How a small binder meets the strands and helix of a YbjN domain-containing protein

The surface covered here belongs to a YbjN domain-containing protein. It is mostly greasy: the edge of a strand rich in aromatic residues, with a helix lined by aliphatic ones beside it. Charged residues sit around the rim. The binder is a minibinder, a small protein that lays one strand and one helix across this surface. The structures and the binding outcomes in this document are all computed; none is measured.

Target sequence: MEQFRTYFMFRGEDDQQIFSVRTFYDRSHQIDDKPQLLESVDDWNRRTLWPKVYTHTHDDGTVRLIGEAQMLIGMGVSLEHFVSSTVSWVRAAIEFDKWLVEQLGLEQEINEADKPEDDE

Starting binder sequence: DEEEIEIDGHRFVYDKKKGELRLRVKGIEIIVKNDNKKISFKSQILVLIALIYLAPLLSKLSN

This is the structural model for those sequences.
């Protein structure tokens, strides 16, 4: 399982205050793989509630992923709702990482099987 | 300077300079930031409780 960091943050003021959970995935992708990565990310976002995932491209030609979920808390929130939502979001962040590894691993597995020329 | 805090068998690290509480389990790190606004006492308690629930869940992740 790839390592990642998740930040719990409070943003905004008063009755517009938002609790945000932002995950930075440590896995680095090459810029050449970005179109395939974007396609996978779009598939995830279309089918799941959390996290919303997006790319960040660094000047050194690498791409990393960021996942987010938020809730409005300025008007108040019950303990049960806050805890249940927060736990669900962290679980979802873990599931995205697992899902992406499988998605990319399936393509790598196909590529290895699709190289019979080493045998030929 | 960092202080370790043990709550319900789980180790948390408080970074006094940044005002950040951190929980690290099996390659996952959760950081509670306190960087821009007053965070109410109620909100601090909610986050702490959420972390207490999360720590055992993270410890059960498969290798």
């Amino acid at each position: 399982m790839e390592q990642f960091r998740t930040y719990f943050m409070f943003r905004g003021e008063d009755d517009q205050q938002i609790f945000s959970v932002r995950t930075f995935y440590d896995r680095s992708h090459q810029i050449d793989d970005k179109p395939q990565l974007l396609e996978s990310v779009d598939d995830w976002n279309r089918r799941t509630l959390w996290p919303k995932v997006y790319t960040h491209t660094h000047d050194d030609g690498t791409v990393r992923l960021i996942g987010e979920a938020q809730m409005l808390i300025g008007m108040g929130v019950s303990l049960e709702h806050f805890v249940s939502s927060t736990v669900s979001w962290v679980r979802a962040a873990i599931e995205f990482d697992k899902w992406l590894v499988e998605q990319l691993g399936l393509e790598q597995e196909i590529n290895e099987a699709d190289k019979p020329e080493d045998d030929e | 300077d960092e202080e370790e805090i043990e709550i319900d068998g789980h180790r948390f690290v408080y970074d006094k300079k940044k005002g950040e509480l951190r929980l690290r389990v099996k390659g996952i790190e959760i950081i509670v930031k306190n960087d821009n606004k007053k965070i109410s006492f109620k909100s601090q308690i909610l986050v702490l409780i959420a972390l207490i629930y999360l720590a055992p869940l993270l410890s059960k992740l498969s290798n």

On the target, the strand runs through Phe4, Tyr7, Phe8 and Phe10, and the helix offers Leu79, Phe82, Val83, Val87, Val90 and Ile94. The binder's strand, residues 28 to 32, pairs with the target's strand through backbone hydrogen bonds. The binder's helix, from Ser43 to about Leu57, packs its Leu, Ile and Val side chains over both. Each mutant below is compared with the best design so far, which at first is the starting binder.

Problem: The first mutant carries G27T and I39D. Binder Gly27, in the loop before the strand, makes a backbone hydrogen bond with target Phe4. Binder Ile39, in another loop, packs on target Phe10. Pick the right word for the mutant's predicted binding: stronger or weaker?
Solution: Weaker, and by a large margin in the prediction. Thr27 now bonds with target Gln3 instead of Phe4 and leans on Glu2, while Asp39 has no steady contact. A charged Asp probably suits the greasy neighborhood of Phe10 poorly. The best design so far stays as it was.

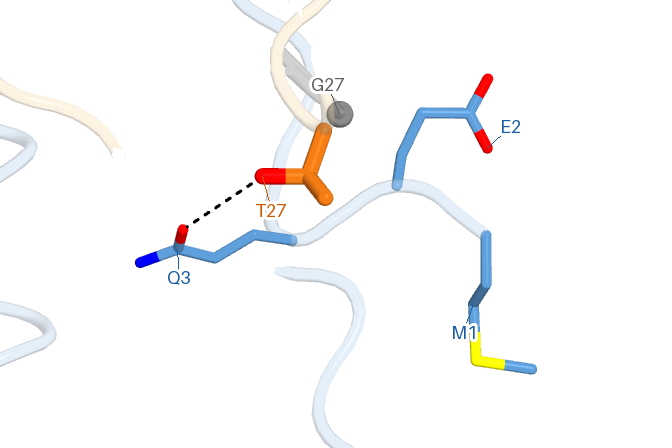
Close-up of G27T, with the old side chain gray, the new one orange and target residues Met1, Glu2 and Gln3 blue; the old binder is laid onto the new pose. In every panel, a dashed line is a polar contact in that particular model; the text follows the consensus of the predictions, so the two can differ.

Problem: The next mutant combines I28M and L51I. Binder Ile28, on the strand, packs on target Phe4 and Ile94; binder Leu51, on the helix, packs on target Phe8. What are these mutations likely to do to binding?
Solution: Likely diminish it, and the predicted loss is large. The model doesn't settle on a dependable placement, so new contacts can't be read and the cause stays open. Neither mutation is kept.

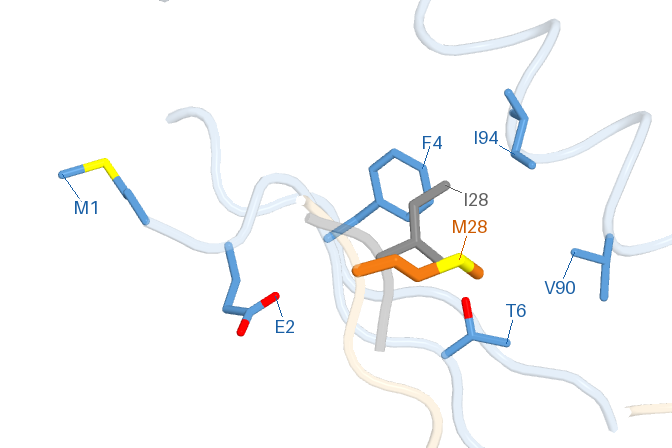
Close-up of I28M, with target residues Met1, Glu2, Phe4, Thr6, Val90 and Ile94.

Problem: V32F and L51V come together. Binder Val32, at the end of the strand, and binder Leu51, on the helix, both pack on target Phe8. Tell me whether the pair affects how the binder is predicted to bind.
Solution: It seems to: predicted binding weakens greatly. Again no placement is reliable enough to list contacts. Phe is much bulkier than Val and may crowd the space around Phe8, but the pair doesn't show which mutation matters. The best design so far is unchanged.

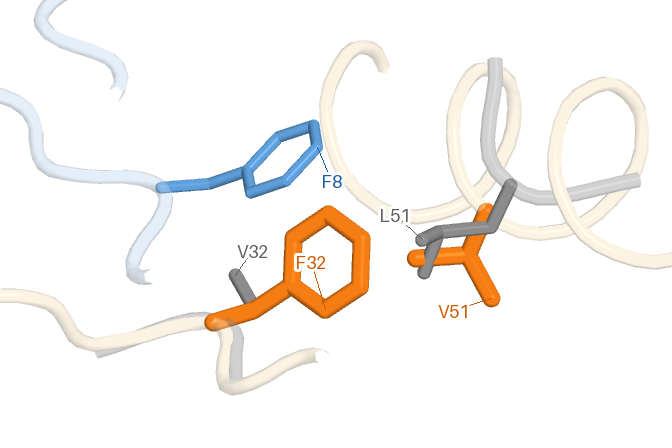
Close-up of V32F and L51V, with target residue Phe8.

Problem: S43W and L46Y both fall near the start of the binder's helix. Ser43 packs on target Phe10, and Leu46 on target Leu79 and Phe82. Is this mutant worth pursuing for binding?
Solution: Yes, it is predicted to bind better. Trp43 now reaches Ile73, Val77 and Phe82 as well as Phe10. Tyr46 keeps its neighbors, adds Ser78, and its side chain hydrogen-bonds to the backbone of Leu79. Larger aromatic side chains probably cover more of this greasy patch, though the pair doesn't divide the credit. Both mutations are carried forward, and this mutant becomes the best design so far.

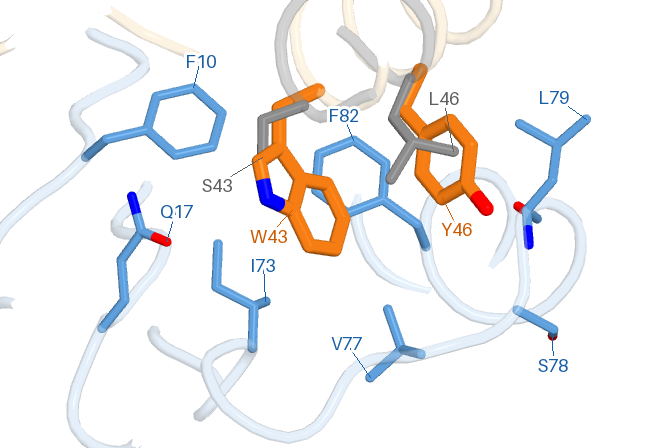
Close-up of L46Y and S43W, with target residues Phe10, Gln17, Ile73, Val77, Ser78, Leu79 and Phe82.

Problem: G27A joins I31D. Binder Gly27 now only grazes target Gln3 and Phe4. Binder Ile31, mid-strand, packs on target Arg5 and Tyr7, and its backbone bonds with Thr6 and Phe8. How does this mutant bind compared with the best design so far?
Solution: It is predicted to bind much more weakly. Asp31 keeps the backbone bonds and touches Tyr7, but no longer packs on Arg5. Ala27 gains a backbone bond with Gln3, and binder Glu29 forms a salt bridge with Arg5. A likely reason is that Asp gives up the greasy bulk of Ile. The mutant is set aside.

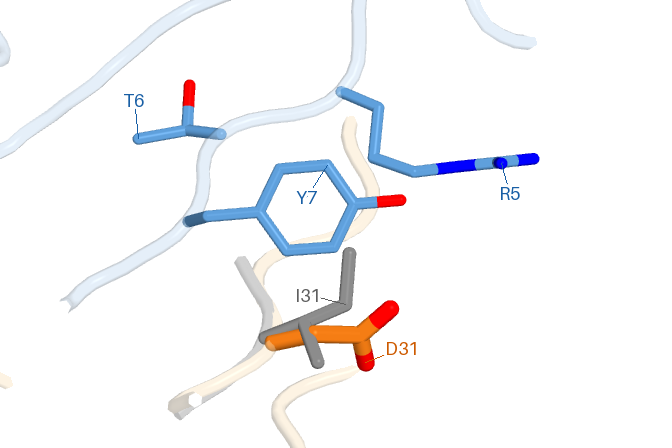
Close-up of I31D, with target residues Arg5, Thr6 and Tyr7.

Problem: I28R and E29D are neighbors on the binder's strand. Ile28 packs on target Phe4 and Ile94; Glu29 makes backbone hydrogen bonds with Phe4 and Thr6. Stronger or weaker predicted binding?
Solution: Weaker, by a large predicted margin. Arg28 still touches Phe4 but loses Ile94, and Asp29 keeps only the backbone bond with Thr6. A charged Arg is probably a poor partner for greasy Ile94, though E29D may contribute. Neither mutation is kept.

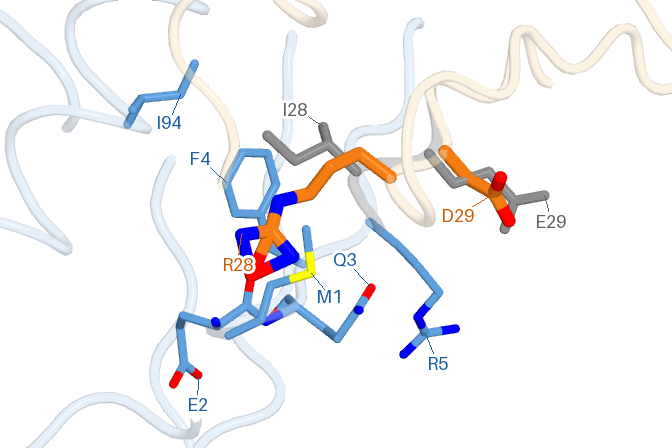
Close-up of I28R and E29D, with target residues Met1, Glu2, Gln3, Phe4, Arg5 and Ile94.

Problem: I31V trims the strand and I49A trims the helix. Binder Ile31 packs on target Arg5 and Tyr7 and bonds through its backbone with Thr6 and Phe8; binder Ile49 packs on Leu79 and Val83. What is this mutant likely to do to binding?
Solution: Likely nothing, by the prediction. Val31 keeps every contact of Ile31, while Ala49 hardly reaches its old neighbors. Val is still greasy and branched like Ile, which may be why the strand tolerates it. With no predicted gain, the best design so far stays.

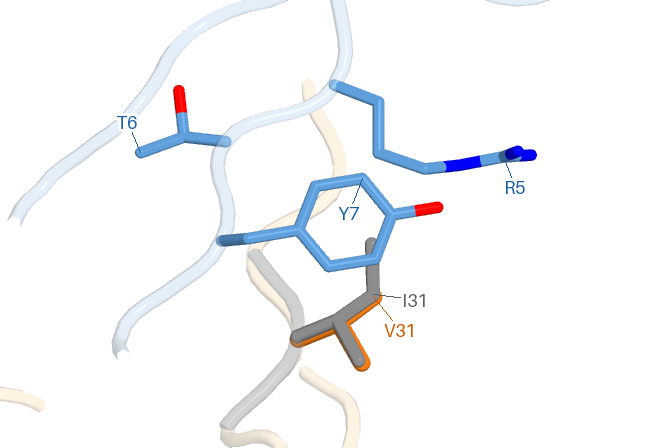
Close-up of I31V, with target residues Arg5, Thr6 and Tyr7.

Problem: G27R and I28L sit side by side where the binder's loop enters its strand. Gly27 grazes target Gln3 and Phe4; Ile28 packs on Phe4 and Ile94. Tell me whether the pair affects predicted binding.
Solution: It seems to: predicted binding weakens. Arg27 gains a backbone bond with Phe4 and a salt bridge with target Asp114, but Leu28 keeps only Phe4. Losing the greasy contact with Ile94 may outweigh the new charge pairing. The mutant is not carried forward.

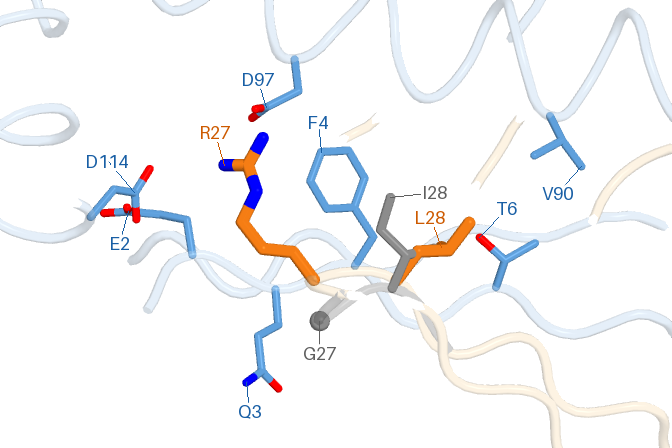
Close-up of G27R and I28L, with target residues Glu2, Gln3, Phe4, Thr6, Val90, Asp97 and Asp114.

Problem: L54R and L57T alter the later part of the binder's helix. Leu54 packs on target Phe8, Val87 and Val90; Leu57 packs on Arg91. Is this mutant worth pursuing for binding?
Solution: No, it is predicted to bind far worse. No trustworthy placement emerges, so new contacts can't be described. Putting a charged Arg among Phe8, Val87 and Val90 is a plausible cause, but L57T isn't cleared. The best design so far remains.

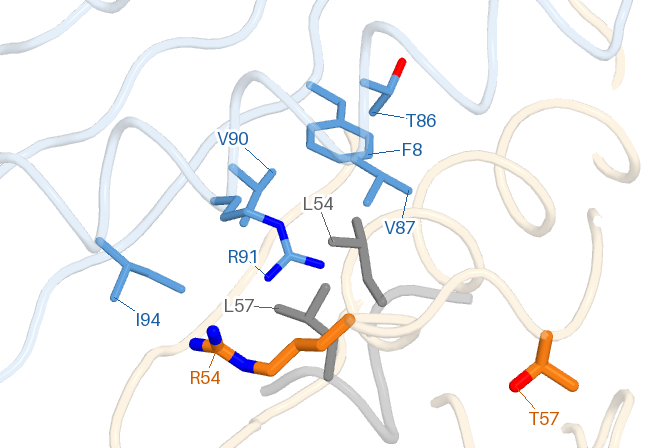
Close-up of L54R and L57T, laid onto the earlier design's pose, with target residues Phe8, Thr86, Val87, Val90, Arg91 and Ile94.

Problem: K26I is in a loop, where binder Lys26 has no steady target contact. L57I is on the helix, where binder Leu57 packs on target Arg91. How does this mutant bind compared with the best design so far?
Solution: It is predicted to bind much more weakly. Yet Ile57 still packs on Arg91, and Ile26 touches nothing, as before. Binder Lys33 loses target Met9, a small change. These contacts don't explain so large a drop. Neither mutation is kept.

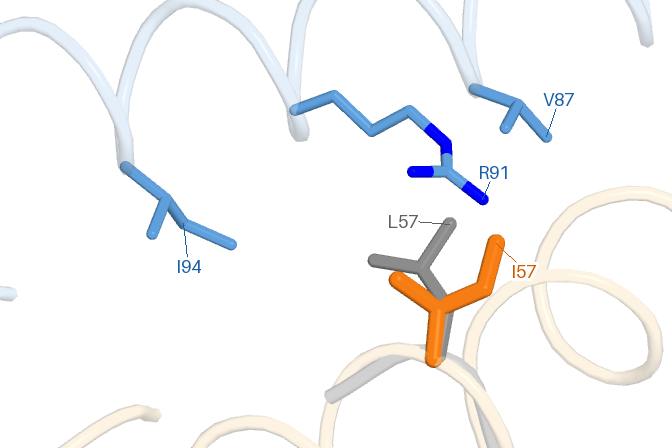
Close-up of L57I, with target residues Val87, Arg91 and Ile94.

Problem: D35E changes a binder loop residue without steady target contact. Y46I changes the helix residue that packs on target Ser78, Leu79 and Phe82 and hydrogen-bonds to the backbone of Leu79. Stronger or weaker predicted binding?
Solution: Weaker, and the predicted drop is large. Ile46 keeps Leu79 and Phe82 but loses Ser78 and the hydrogen bond, while nearby helix contacts with Val83 and Thr86 also go. Ile has no polar group to replace Tyr's hydroxyl, a likely part of the loss. Tyr46 stays in the best design so far.

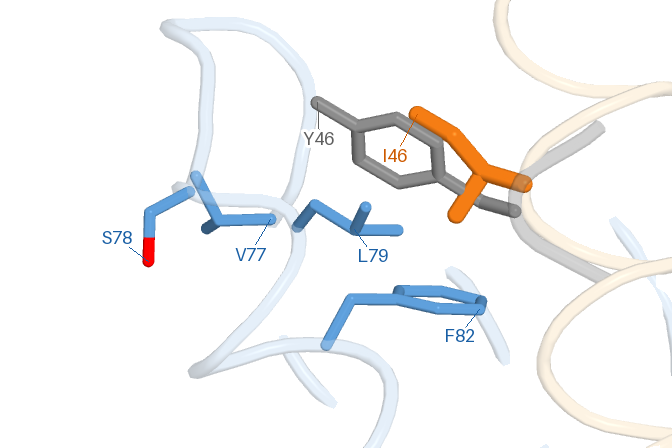
Close-up of Y46I, with target residues Val77, Ser78, Leu79 and Phe82.

Problem: K33Y and I39V are both in binder loops. Lys33 packs on target Tyr7 and Met9 and bonds through its backbone with Phe8; Ile39 packs on Phe10. What are they likely to do to binding?
Solution: Likely diminish it, the prediction says. Tyr33 keeps the backbone bond but not the packing, and Val39 still meets Phe10. Val is smaller than Ile and may fill that spot less well, but the pair leaves the cause unsettled. The mutant is dropped.

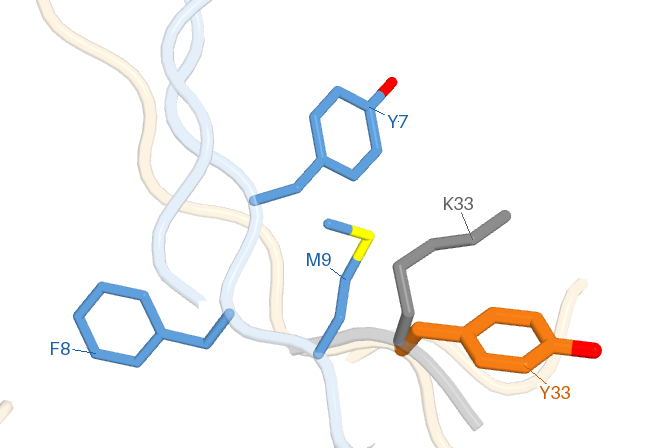
Close-up of K33Y, with target residues Tyr7, Phe8 and Met9.

Problem: I49V and L51A shorten side chains on the binder's helix. Ile49 packs on target Leu79 and Val83, and Leu51 on Phe8. Tell me whether this affects predicted binding.
Solution: It seems to: predicted binding weakens. Val49 keeps its neighbors, whereas Ala51 loses steady contact. Ala is probably too small to fill the space beside Phe8. The best design so far keeps Ile49 and Leu51.

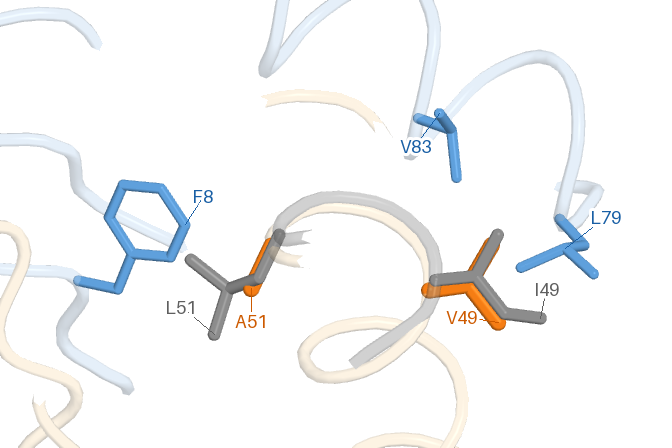
Close-up of I49V and L51A, with target residues Phe8, Leu79 and Val83.

Problem: K33N is in a binder loop and W43L on the helix. Lys33 packs on target Tyr7 and Met9 and has a backbone bond with Phe8; Trp43 packs on Phe10, Ile73, Val77 and Phe82. Is this mutant worth pursuing for binding?
Solution: Not for binding; it is predicted to be about unchanged. Asn33 retains only the backbone bond, and Leu43 keeps Phe10 and Ile73. Leu is smaller than Trp but still greasy, which may be enough here. The best design so far keeps Lys33 and Trp43.

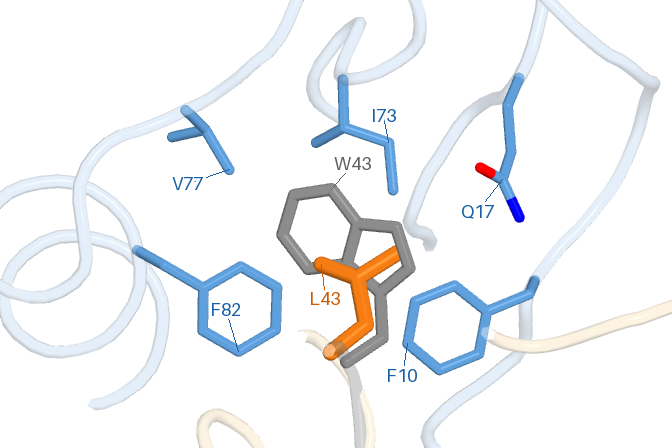
Close-up of W43L, with target residues Phe10, Gln17, Ile73, Val77 and Phe82.

Problem: K26A and K33I each remove a Lys from the binder's loops. Lys26 has no steady target contact; Lys33 packs on target Tyr7 and Met9 and bonds through its backbone with Phe8. How does this mutant bind compared with the best design so far?
Solution: It is predicted to bind much more weakly. Ile33 nevertheless keeps all of Lys33's contacts, and Ala26 touches nothing. The contacts offer no explanation, so the cause may lie outside the interface. Both Lys residues stay.

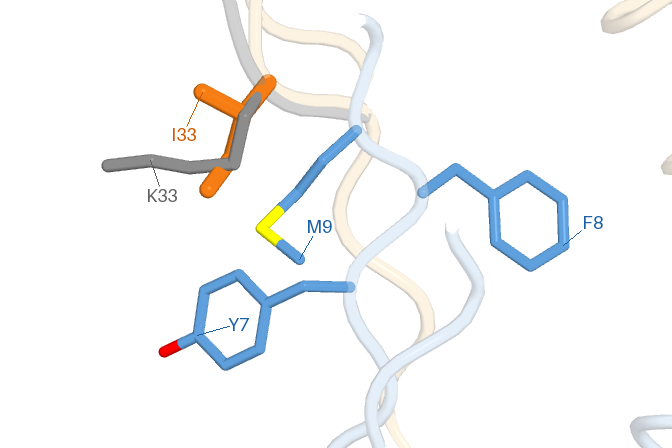
Close-up of K33I, with target residues Tyr7, Phe8 and Met9.

Problem: I49V and A50V are adjacent on the binder's helix. Ile49 packs on target Leu79 and Val83; Ala50 packs on Thr86. Stronger or weaker predicted binding?
Solution: Neither; the two are predicted to be about equal. Val49 keeps its contacts, and Val50 adds Phe8, Phe82 and Val83, but binder Leu51 loses Phe8. The larger Val50 may simply take over space that Leu51 filled. The best design so far is unchanged.

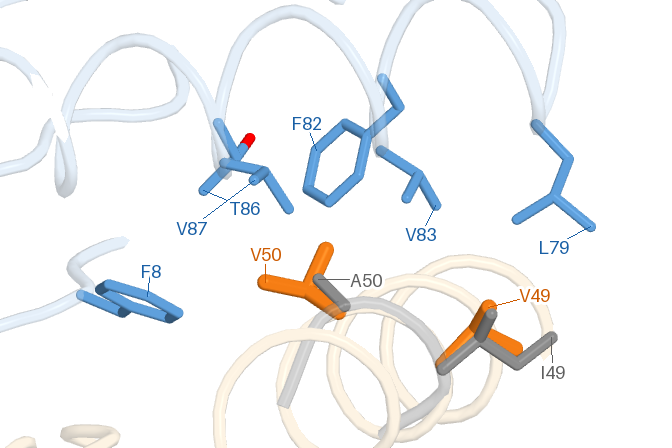
Close-up of A50V and I49V, with target residues Phe8, Leu79, Phe82, Val83, Thr86 and Val87.

Problem: I5F is on the binder's first strand and P56A on its helix. Neither Ile5 nor Pro56 has steady contact with the target. What are these mutations likely to do to binding?
Solution: Likely enhance it, according to the prediction. Phe5 and Ala56 don't touch the target either, so the contacts can't explain the gain. An effect on the binder's own fold is possible, but nothing here shows it. Both mutations are carried forward, giving a new best design so far.

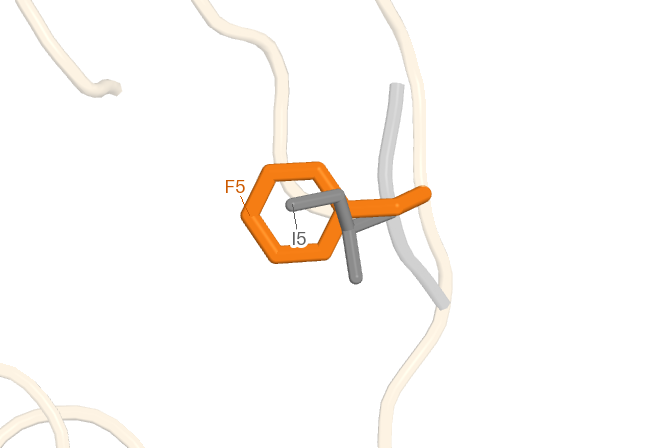
Close-up of I5F, with no target residue close enough to be drawn.

Problem: R24K is on the binder's third strand, away from steady target contact. K33M is in the loop where Lys33 packs on target Tyr7 and Met9 and bonds through its backbone with Phe8. Tell me whether this mutant changes predicted binding.
Solution: It doesn't appear to. Met33 keeps all of Lys33's contacts, and Lys24 still touches nothing. Met is long and flexible like Lys, so it can probably cover the same neighbors without the charge. Neither mutation is adopted.

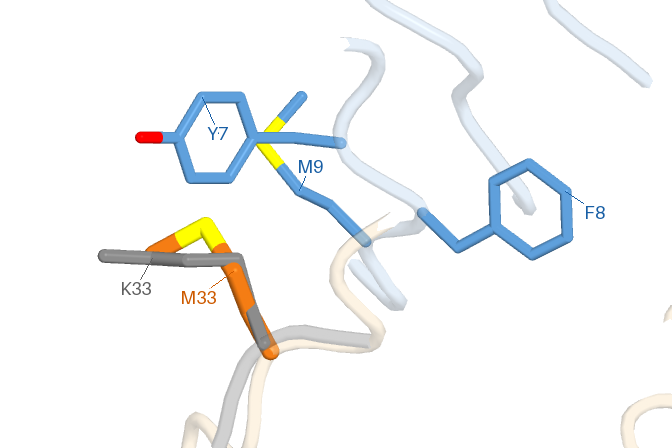
Close-up of K33M, with target residues Tyr7, Phe8 and Met9.

The overall best design therefore carries S43W, L46Y, I5F and P56A, and its binding is predicted to be far better than the starting binder's.

Final binder sequence: DEEEFEIDGHRFVYDKKKGELRLRVKGIEIIVKNDNKKISFKWQIYVLIALIYLAALLSKLSN

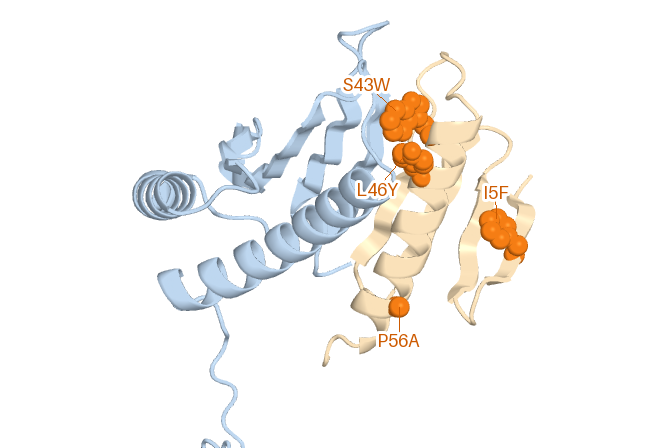
The whole final complex, with the target pale blue, the binder pale orange and the side chains that differ from the start shown as orange spheres.

What does this target want from a binder? The predictions favor a strand that keeps its backbone bonds to target Phe4, Thr6 and Phe8 and turns greasy side chains toward the surface. Ile28 looks hard to replace: Met, Arg and Leu all accompany losses, though always with a second mutation. At 31, Ile or Val fits, while Asp comes with a large loss. At 39, Ile beside Phe10 is favored over Asp and perhaps Val.

On the helix, the predictions favor an aromatic or other large greasy residue at 43, and Tyr at 46, where it can pack and hydrogen-bond. Leu51 deserves caution, since Ile, Val and Ala all appear in weaker mutants. Position 49 is more forgiving, and Leu54 is best left greasy. Avoid placing charge against the greasy center, and don't count on a new salt bridge at the rim to repay a lost greasy contact. Lys26 merits care too: both mutants that change it fare much worse, for reasons the contacts don't reveal.